# Substitutions in a nanobody against toad glutathione S-transferase

The target is the C-terminal domain of glutathione S-transferase P 1 from Bufo bufo.

Target sequence: NPREASLIDMVNDGVEDLRLKYLKMIYQNYENGKDDYVKALPTNLGHFERLLASNNEGKGFVVGAHISFADYNLVDLLHNHLVLAPDCLSGFPLLCAYVKRISSRPKLEAYLSSDAHKKRPI

Starting nanobody (the binder), numbered sequentially along the chain: ELQLVESGGGLVQAGGSLTVSCAASGRTPEVKEMGWSRQAPGKERELVAVILSDGKAFYADTVKGRFTISRDNAKNTLYLQMNSLKPEDTAMYYCAAHFGAAHLLIYWGQGTQVTVSG

Predicted complex (target, then binder):
């Protein structure tokens, strides 16, 4: 479906935009910029909460009726942010449920349980 | 102990090309991300490029289209191919590697100097 594919690309571009902000904070200004980055997170996460809410009342995926690469990219990014700031999803109940829902899928769950993932430092 | 060692820096004419590399040695069960930052005298450190474990790359706007990050997982070596170099690219280039999903752990190299004349 070309309309859905276009929407998926647009959502994924938004995920990549936030990922770049995160990477700049990490690799450019972590010690002095972390607190400000975390304080700004609700604005950026709010965009994704609203996108999720607009599709199947937030109980499905970011676009359409099927999982796409945008869902996997967003969930990976949200996991990174939960390491940075464990409470960052407390104001976003749809994103919180979404992370749990997508992370528990067999393909993603197998990766998260893998020896490579478990053996990472810290 | 993990060590990151950059090499390949030097003096190059504007418009020229240079490849810098970063070798990771020591105990590293899995590297999630690797990247390059740079710092020019009197300026704040700037992100240049990051490559994820799946090969996806991100670039600063100032280098997009001119620089290419790549990585050889078998050798634990990160590369930055820099083309169409400008005097503004003059900086100390630092390699970084990110480990761990549960805690943020980043290791930095000592840097390699790139100087673009002209």
């Amino acid at each position: 479906n070309p309309r859905e594919a276009s929407l998926i690309d647009m959502v994924n571009d938004g995920v990549e935009d936030l990922r770049l902000k995160y990477l700049k904070m990490i690799y450019q200004n972590y010690e002095n910029g972390k607190d400000d980055y975390v304080k700004a997170l609700p604005t950026n996460l709010g965009h994704f909460e609203r996108l999720l809410a607009s599709n199947n009342e937030g109980k499905g995926f970011v676009v359409g009726a099927h999982i796409s690469f945008a869902d996997y990219n967003l969930v990976d990014l949200l996991h990174n942010h939960l390491v940075l700031a464990p409470d960052c999803l407390s104001g976003f109940p749809l994103l919180c449920a979404y992370v749990k829902r997508i992370s528990s899928r067999p393909k993603l769950e197998a990766y998260l349980s893998s020896d490579a993932h478990k053996k990472r430092p810290i | 102990e993990l060590q990151l060692v950059e090499s390949g820096g030097g003096l190059v004419q504007a418009g020229g090309s240079l490849t810098v590399s970063c070798a990771a040695s020591g105990r590293t069960p899995e590297v999630k991300e690797m990247g390059w930052s740079r710092q020019a005298p009197g300026k704040e450190r700037e992100l240049v490029a990051v490559i994820l474990s799946d090969g996806k790359a991100f670039y600063a706007d100032t280098v997009k289209g001119r620089f290419t990050i790549s990585r050889d997982n078998a050798k634990n070596t990160l590369y930055l191919q820099m083309n169409s170099l400008k005097p503004e690219d003059t900086a100390m280039y630092y390699c970084a590697a990110h480990f761990g999903a549960a805690h943020l752990l980043i290791y930095w190299g000592q840097g390699t100097q790139v100087t673009v004349s002209g």

All structures and binding effects here are computed predictions, not measurements.

## Round 1

Q: What's the likely effect of p.Ala101Gln + p.His103Trp? Both original residues sit in the binder's CDR3 loop and graze target Val83.

A: Likely a loss in binding. The variant cannot be placed reliably on the target. The larger side chains may crowd the surface near Val83, but neither can be blamed alone. The starting design stays.

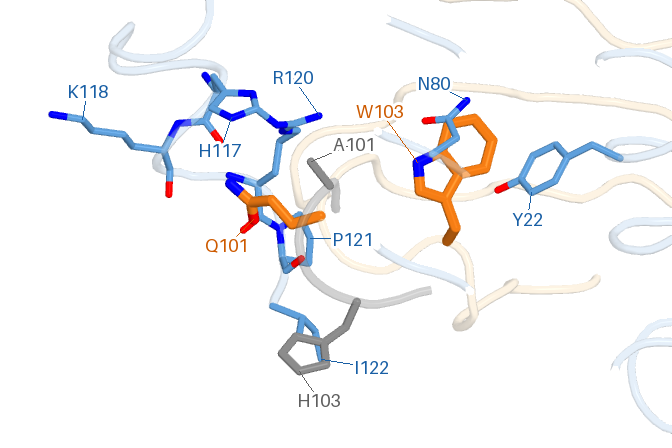
The p.Ala101Gln + p.His103Trp variant on the earlier pose, with old side chains gray, new ones orange and target residues, including Tyr22, Asn80 and Arg120, blue. Here and below, any dashes link polar atoms that lie close in one sampled model; some don't hold up in repeat predictions, and the text doesn't count them.

## Round 2

Q: Binder Leu105, in CDR3, has no consistent contact with the target. Does p.Leu105Trp reduce predicted affinity?

A: Yes, it reduces it, and the substitution is dropped. No dependable binding arrangement emerges, so contacts cannot explain the loss.

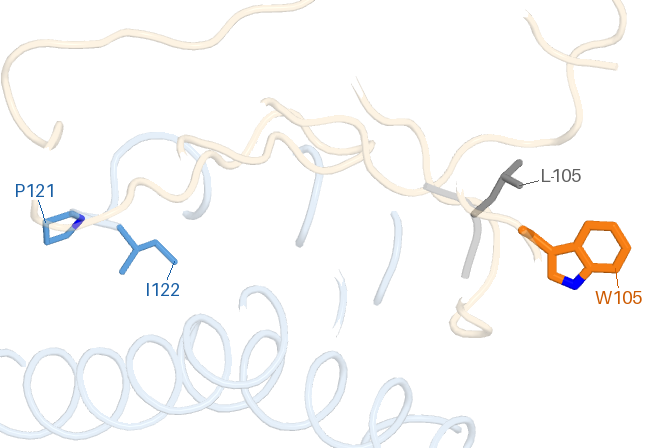
The p.Leu105Trp site with target Pro121 and Ile122.

## Round 3

Q: Binder Gly100, in CDR3, makes no lasting target contact. Say whether p.Gly100Phe raises predicted binding.

A: It does. Phe100 rests against target Asn80 and Val83, and binder Leu52 now meets target Arg19. In this pose, the ring probably covers surface that glycine cannot reach. This becomes the best design so far.

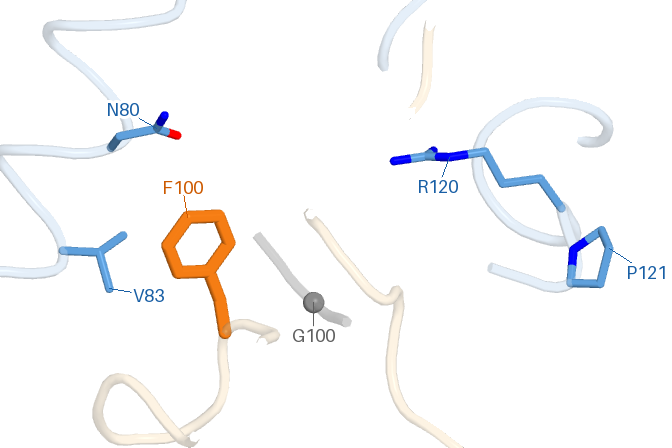
The p.Gly100Phe site with target Asn80, Val83, Arg120 and Pro121.

## Round 4

Q: Binder Ser53, in CDR2, hydrogen-bonds to target Arg120. What's the likely effect of p.Ser53Tyr?

A: Likely no real change. Tyr53 lies against Arg120, and binder His98 gains contact with target Ile26. The added packing may simply offset the lost hydrogen bond. Serine stays.

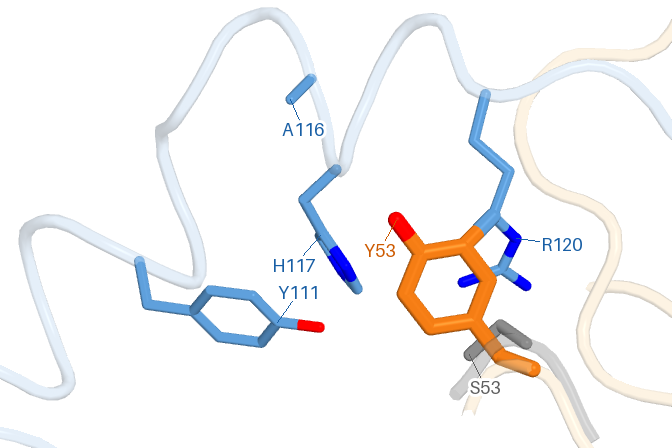
The p.Ser53Tyr site with target Tyr111, Ala116, His117 and Arg120.

## Round 5

Q: Binder Glu33, in CDR1, lightly brushes target Leu23, Tyr27 and Asn80. Does p.Glu33Leu reduce affinity for the target?

A: Yes, it is predicted to. Leu33 only skims Leu23 and Tyr27, and binder Leu52 loses contact with target Arg19. Leucine apparently gives up a useful polar group without packing any better. It is not kept.

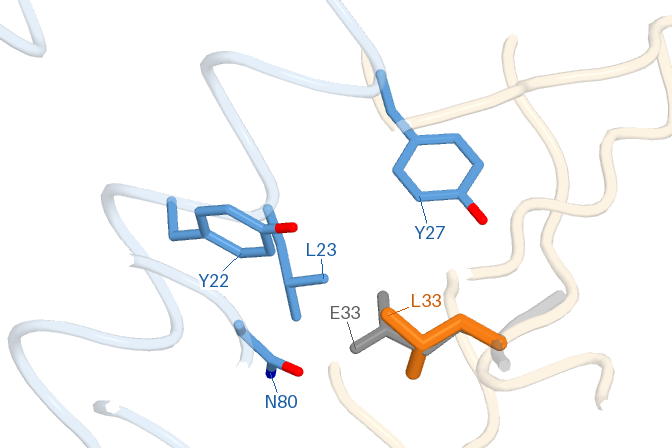
The p.Glu33Leu site with target Tyr22, Leu23, Tyr27 and Asn80.

## Round 6

Q: Binder Gly35, in CDR1, just reaches target Tyr27. Say whether p.Gly35Tyr raises binding.

A: It doesn't; predicted binding falls sharply, and no reliable complex is found. Glycine has only a hydrogen for a side chain, so there may be no room for a ring this close to Tyr27. Glycine stays.

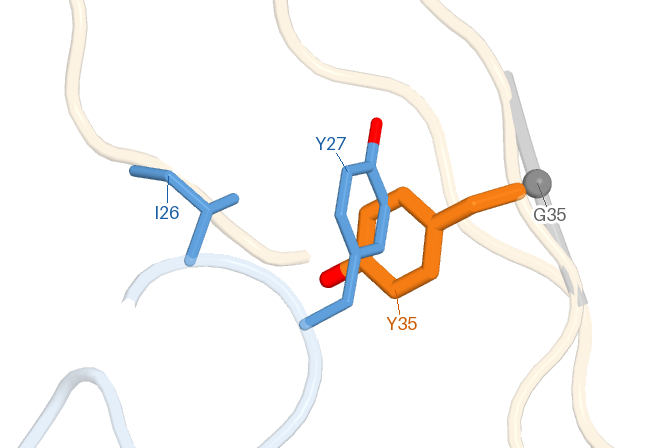
The p.Gly35Tyr variant on the earlier pose, with target Ile26 and Tyr27.

## Round 7

Q: What's the likely effect of p.Ser53Gln, which replaces the CDR2 serine that hydrogen-bonds to target Arg120?

A: Likely no real change. The longer Gln53 hydrogen-bonds to target Tyr111 instead, which looks like an even trade between polar partners. It is not carried forward.

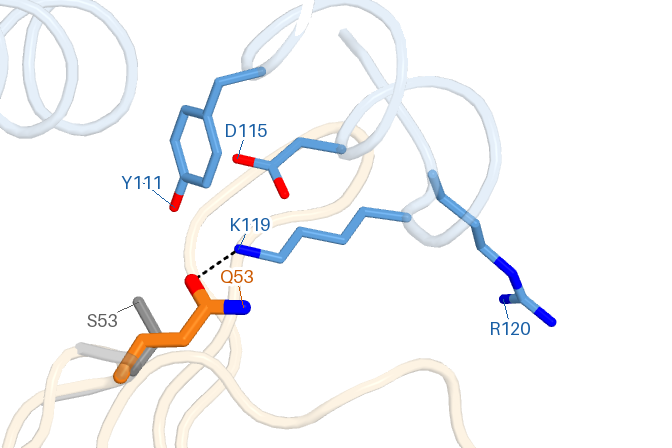
The p.Ser53Gln site with target Tyr111, Asp115, Lys119 and Arg120.

## Round 8

Q: Binder Glu33 grazes target Leu23, Tyr27 and Asn80, while binder Lys56, in CDR2, forms a salt bridge with target Glu16. Does p.Glu33Trp + p.Lys56Asn reduce affinity?

A: Yes, predicted affinity drops steeply, and the binder's placement becomes uncertain. Tryptophan may be too bulky, and neutral asparagine cannot form a salt bridge. Either or both could be responsible, and the pair is dropped.

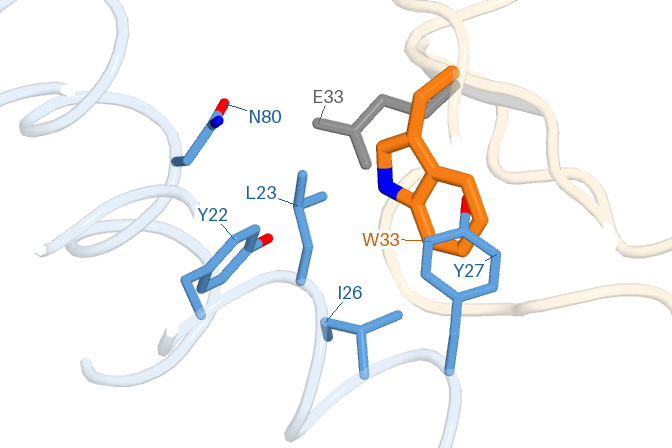
The p.Glu33Trp substitution on the earlier pose, with target Tyr22, Leu23, Ile26, Tyr27 and Asn80.

## Round 9

Q: Binder Glu30, in CDR1, has glancing contact with target Lys119 and Arg120. Say whether p.Glu30His raises binding.

A: It doesn't; predicted binding is flat. His30 finds no stable partner, suggesting that the glutamate contributes little despite the positive charges nearby. The best design so far is unchanged.

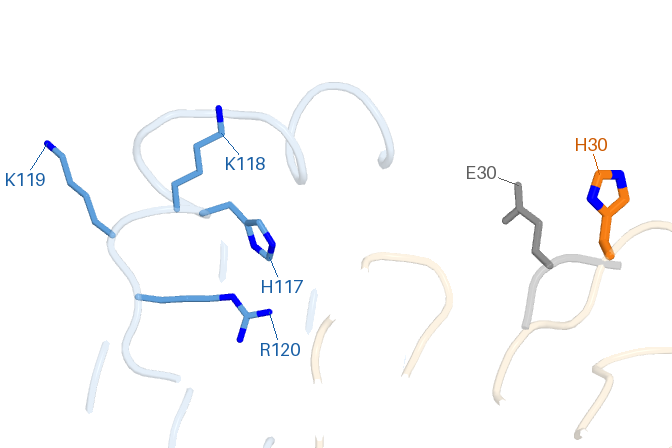
The p.Glu30His site with target His117, Lys118, Lys119 and Arg120.

## Round 10

Q: Binder Ile106, in CDR3, sits against target Ile26 and Tyr30. What's the likely effect of p.Ile106Tyr?

A: Likely no real change. The binder shifts, and Tyr106 meets target Ile26 and Tyr27. The backbone of binder Gly35 gains a hydrogen bond to Tyr27, while binder Ser37 loses its bond to that residue's backbone. These exchanges seem to cancel, and isoleucine stays.

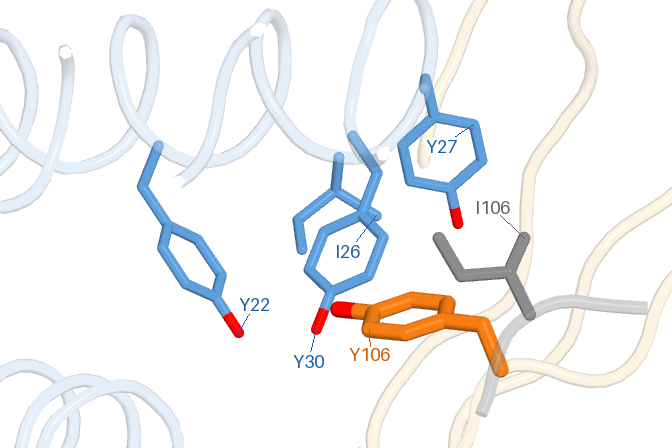
The p.Ile106Tyr site with target Tyr22, Ile26, Tyr27 and Tyr30.

## Round 11

Q: In CDR3, Phe100 contacts target Asn80 and Val83, and Ile106 contacts target Ile26 and Tyr30. Does p.Phe100Ser + p.Ile106Phe reduce affinity?

A: Yes, it reduces modelled affinity. Ser100 has no persistent contact, Phe106 keeps only Ile26, and binder Leu104 loses its own contact with Ile26. Thinner hydrophobic packing is a plausible cause, though the substitutions' effects cannot be separated. Neither is kept.

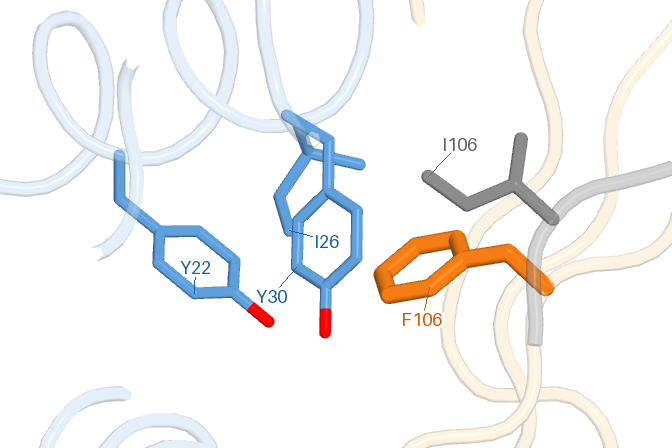
The p.Ile106Phe site with target Tyr22, Ile26 and Tyr30.

## Round 12

Q: Binder Glu33 skims target Leu23, Tyr27 and Asn80, while binder Leu104, in CDR3, rests on target Ile26 and Tyr30. Say whether p.Glu33Asp + p.Leu104Pro raises predicted binding.

A: It does, and this becomes the best design so far. The binder repositions, and Asp33 hydrogen-bonds to Tyr27 through both side chain and backbone. Binder Gly35 also gains a backbone hydrogen bond to Tyr27, and binder His98 bonds to target Tyr22.

Pro104, however, only grazes Tyr30. Binder Phe100 loses its packing against target Asn80 and Val83, and target Arg19 loses binder Leu52 while coming near the like-charged binder Lys32. The new hydrogen bonds presumably outweigh these costs. The shorter acid, the stiffer loop or both could drive the shift.

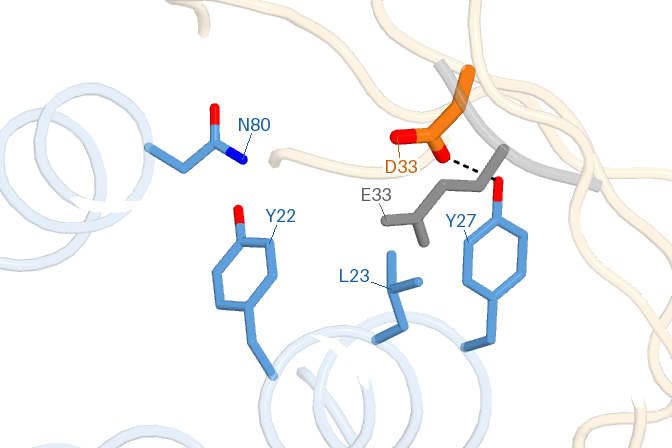
The p.Glu33Asp site with target Tyr22, Leu23, Tyr27 and Asn80.

## Round 13

Q: Binder His98, in CDR3, hydrogen-bonds to target Tyr22 and nestles against Tyr22, Ile26 and Tyr27. What's the likely effect of p.His98Phe?

A: Likely a loss in binding. Phe98 keeps Ile26 and Tyr27 but loses Tyr22. The pose moves, and binder Asp33 and Gly35 lose hydrogen bonds to Tyr27. Binder Phe100 regains target Asn80 and Val83, and binder Lys32 leaves target Arg19, but this does not compensate. Histidine's ring nitrogens probably supply polar anchoring that phenylalanine cannot. Histidine stays.

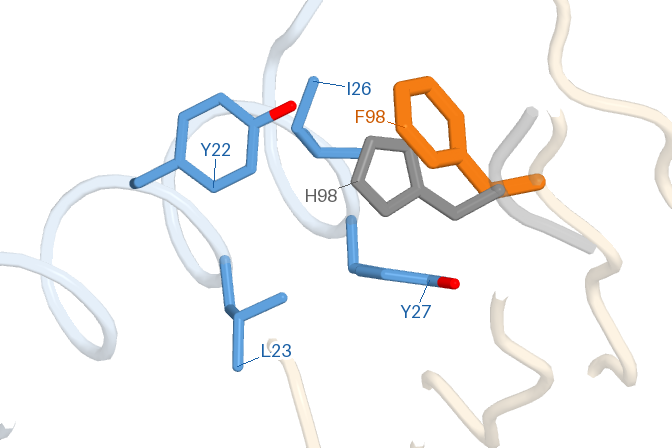
The p.His98Phe site with target Tyr22, Leu23, Ile26 and Tyr27.

## Round 14

Q: Binder Lys56 forms a salt bridge from CDR2 to target Glu16. Does p.Lys56Arg reduce affinity?

A: No, predicted affinity stays about as it is. Arg56 keeps the bridge and touches target Lys118, but lies near the positive target Arg19. Binder Lys32 gains a hydrogen bond to target Asn80, binder Asp33 and Gly35 lose bonds to target Tyr27, and binder Phe58 leaves target Leu23. Gains and losses appear balanced, and lysine stays.

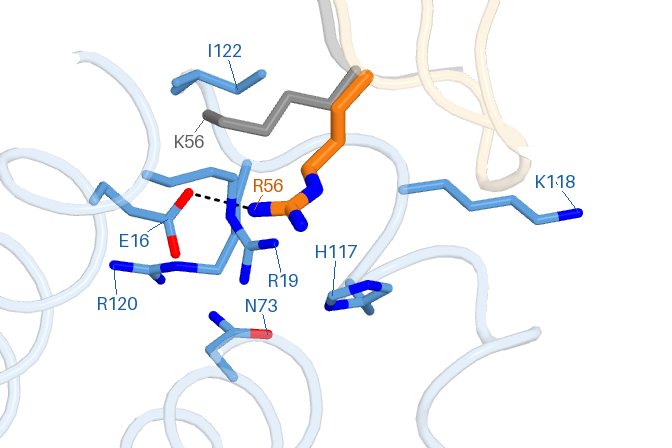
The p.Lys56Arg site with target residues including Glu16, Arg19 and Lys118.

## Round 15

Q: Binder Asp54, in CDR2, brushes target Ala116, His117 and Arg120. Say whether p.Asp54Ser raises binding.

A: It doesn't; computed binding is flat. Ser54 makes no regular contact, so the aspartate's charge and light contacts seem dispensable. The substitution is not adopted.

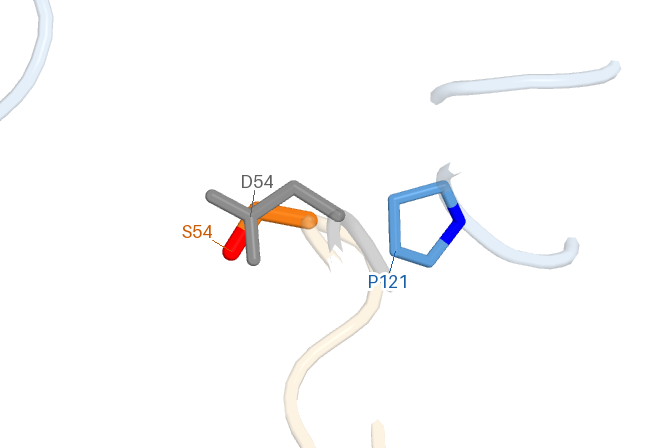
The p.Asp54Ser site with target Pro121, the old binder laid onto the new pose.

## Round 16

Q: Binder Asp33 hydrogen-bonds to target Tyr27 through side chain and backbone. What's the likely effect of p.Asp33Lys?

A: Likely a large loss in binding. Lys33 sits near the like-charged target Arg19, and the pose shifts. Binder residues 33 and 35 lose their bonds to Tyr27. Binder Lys32 moves away from Arg19 but loses its salt bridge with target Asp76.

New packing, of binder Phe100 against target Tyr22 and Val83 and of binder Pro104 against target Leu84, does not make up for this. Reversing the charge probably disrupts the polar network. Aspartate stays.

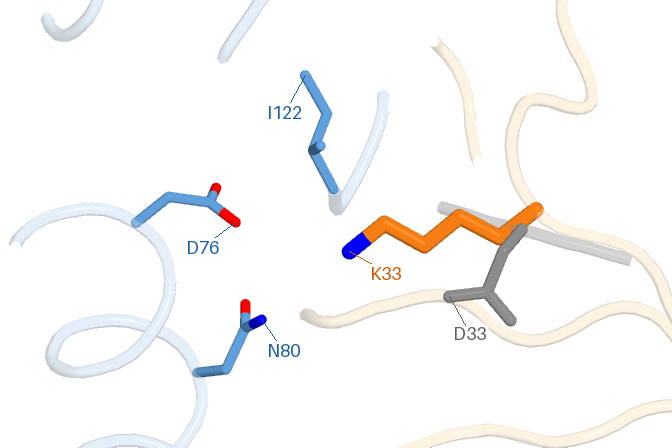
The p.Asp33Lys site with target Asp76, Asn80 and Ile122, the old binder laid onto the new pose.

## Round 17

Q: In CDR2, Ile51 has no sustained target contact, and Asp54 grazes target Ala116, His117 and Arg120. Does p.Ile51Val + p.Asp54Thr reduce affinity?

A: No, expected affinity is much the same. Val51 likewise lacks a partner, while Thr54 leans on target Leu112, apparently to little net effect. Neither substitution is kept.

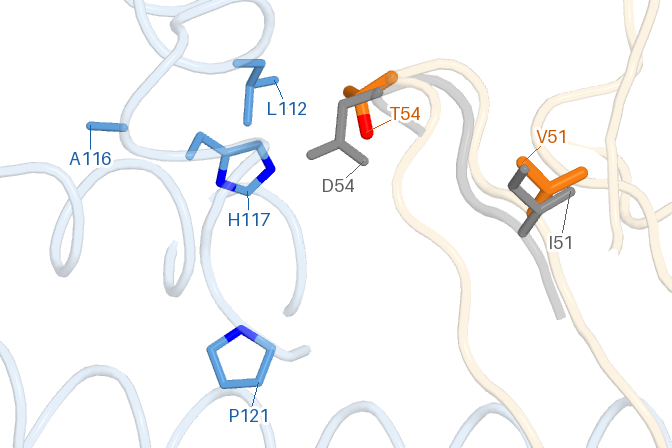
The p.Ile51Val + p.Asp54Thr sites with target Leu112, Ala116, His117 and Pro121.

## Round 18

Q: Binder Phe100, in CDR3, now makes light contact with target Val83. Say whether p.Phe100Arg raises predicted binding.

A: It does, giving a new best design so far. Arg100 also only skims Val83, so its own contacts do not explain the gain. Elsewhere, binder Lys32 leaves target Arg19 and hydrogen-bonds to target Asn80, and the binder's framework Arg71 meets target Ile122. The benefit may be indirect, with the ring expendable since the shift in round 12.

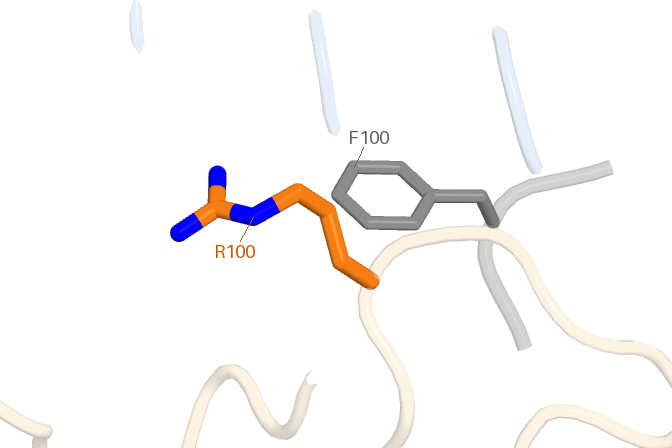
The p.Phe100Arg site, with no target residue near enough to be drawn.

## Round 19

Q: Binder Gly35, in CDR1, makes a backbone hydrogen bond to target Tyr27. What's the likely effect of p.Gly35Gln?

A: Likely a large loss in binding, with no trustworthy pose. Flexible, polar glutamine fares as poorly as aromatic tyrosine in round 6, suggesting that the obstacle is size. Glycine stays.

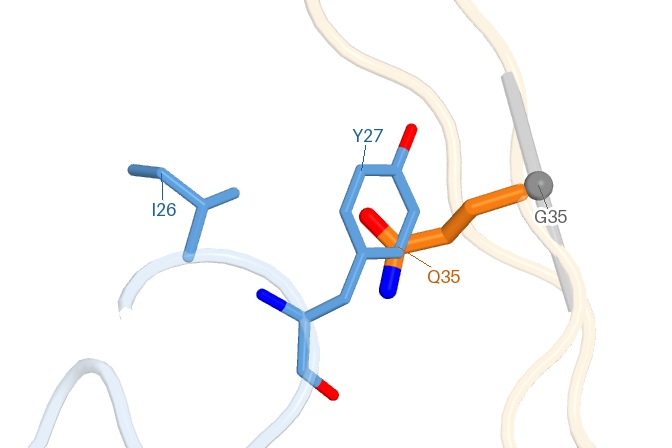
The p.Gly35Gln variant on the earlier pose, with target Ile26 and Tyr27.

## The resulting design and what the target favors

The best design overall comes from round 18, and its predicted binding is far better than the starting nanobody's. It carries p.Glu33Asp + p.Gly100Arg + p.Leu104Pro.

Final sequence: ELQLVESGGGLVQAGGSLTVSCAASGRTPEVKDMGWSRQAPGKERELVAVILSDGKAFYADTVKGRFTISRDNAKNTLYLQMNSLKPEDTAMYYCAAHFRAAHPLIYWGQGTQVTVSG

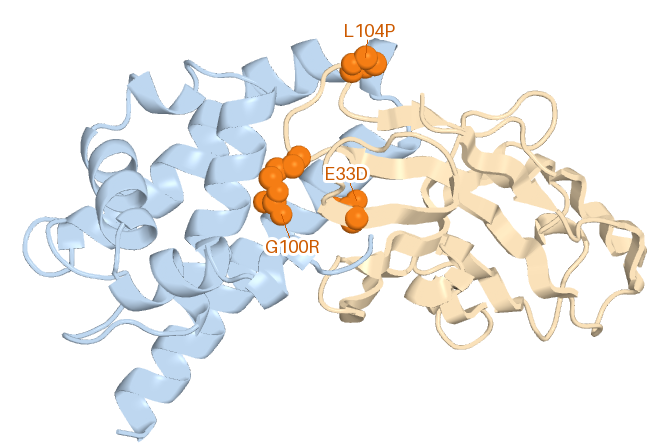
The whole final complex, with the target pale blue, the binder pale orange and side chains that differ from the start as orange spheres.

The predictions favor a binder built around target Tyr27. Binder Asp33, Gly35 and Ser37 hydrogen-bond to it, while Leu47, Val50, Ala96, His98, Ile106 and Trp108 pack around it. This suggests a short acid at 33, glycine at 35 and a hydrogen-bonding ring at 98 for target Tyr22. Aspartate's advantage over glutamate is seen only together with Pro104, and Arg100 is favored in that same background.

Hydrophobic side chains extend the modelled interface: binder Phe58 covers target Leu23, binder Leu105 and Ile106 cover target Ile26 and Tyr30, and binder Val31 and Met34 meet target Ile122. Positive charges at binder positions 32 and 56 pair with target Asp76 and Glu16, respectively.

The substitutions tried at binder positions 30, 51, 53 and 54 make little predicted difference. The predictions disfavor added bulk at 35, leucine or lysine at 33, phenylalanine at 98 and tryptophan at 105, and they favor preserving the hydrogen bonds to target Tyr22 and Tyr27 over trading them for extra packing.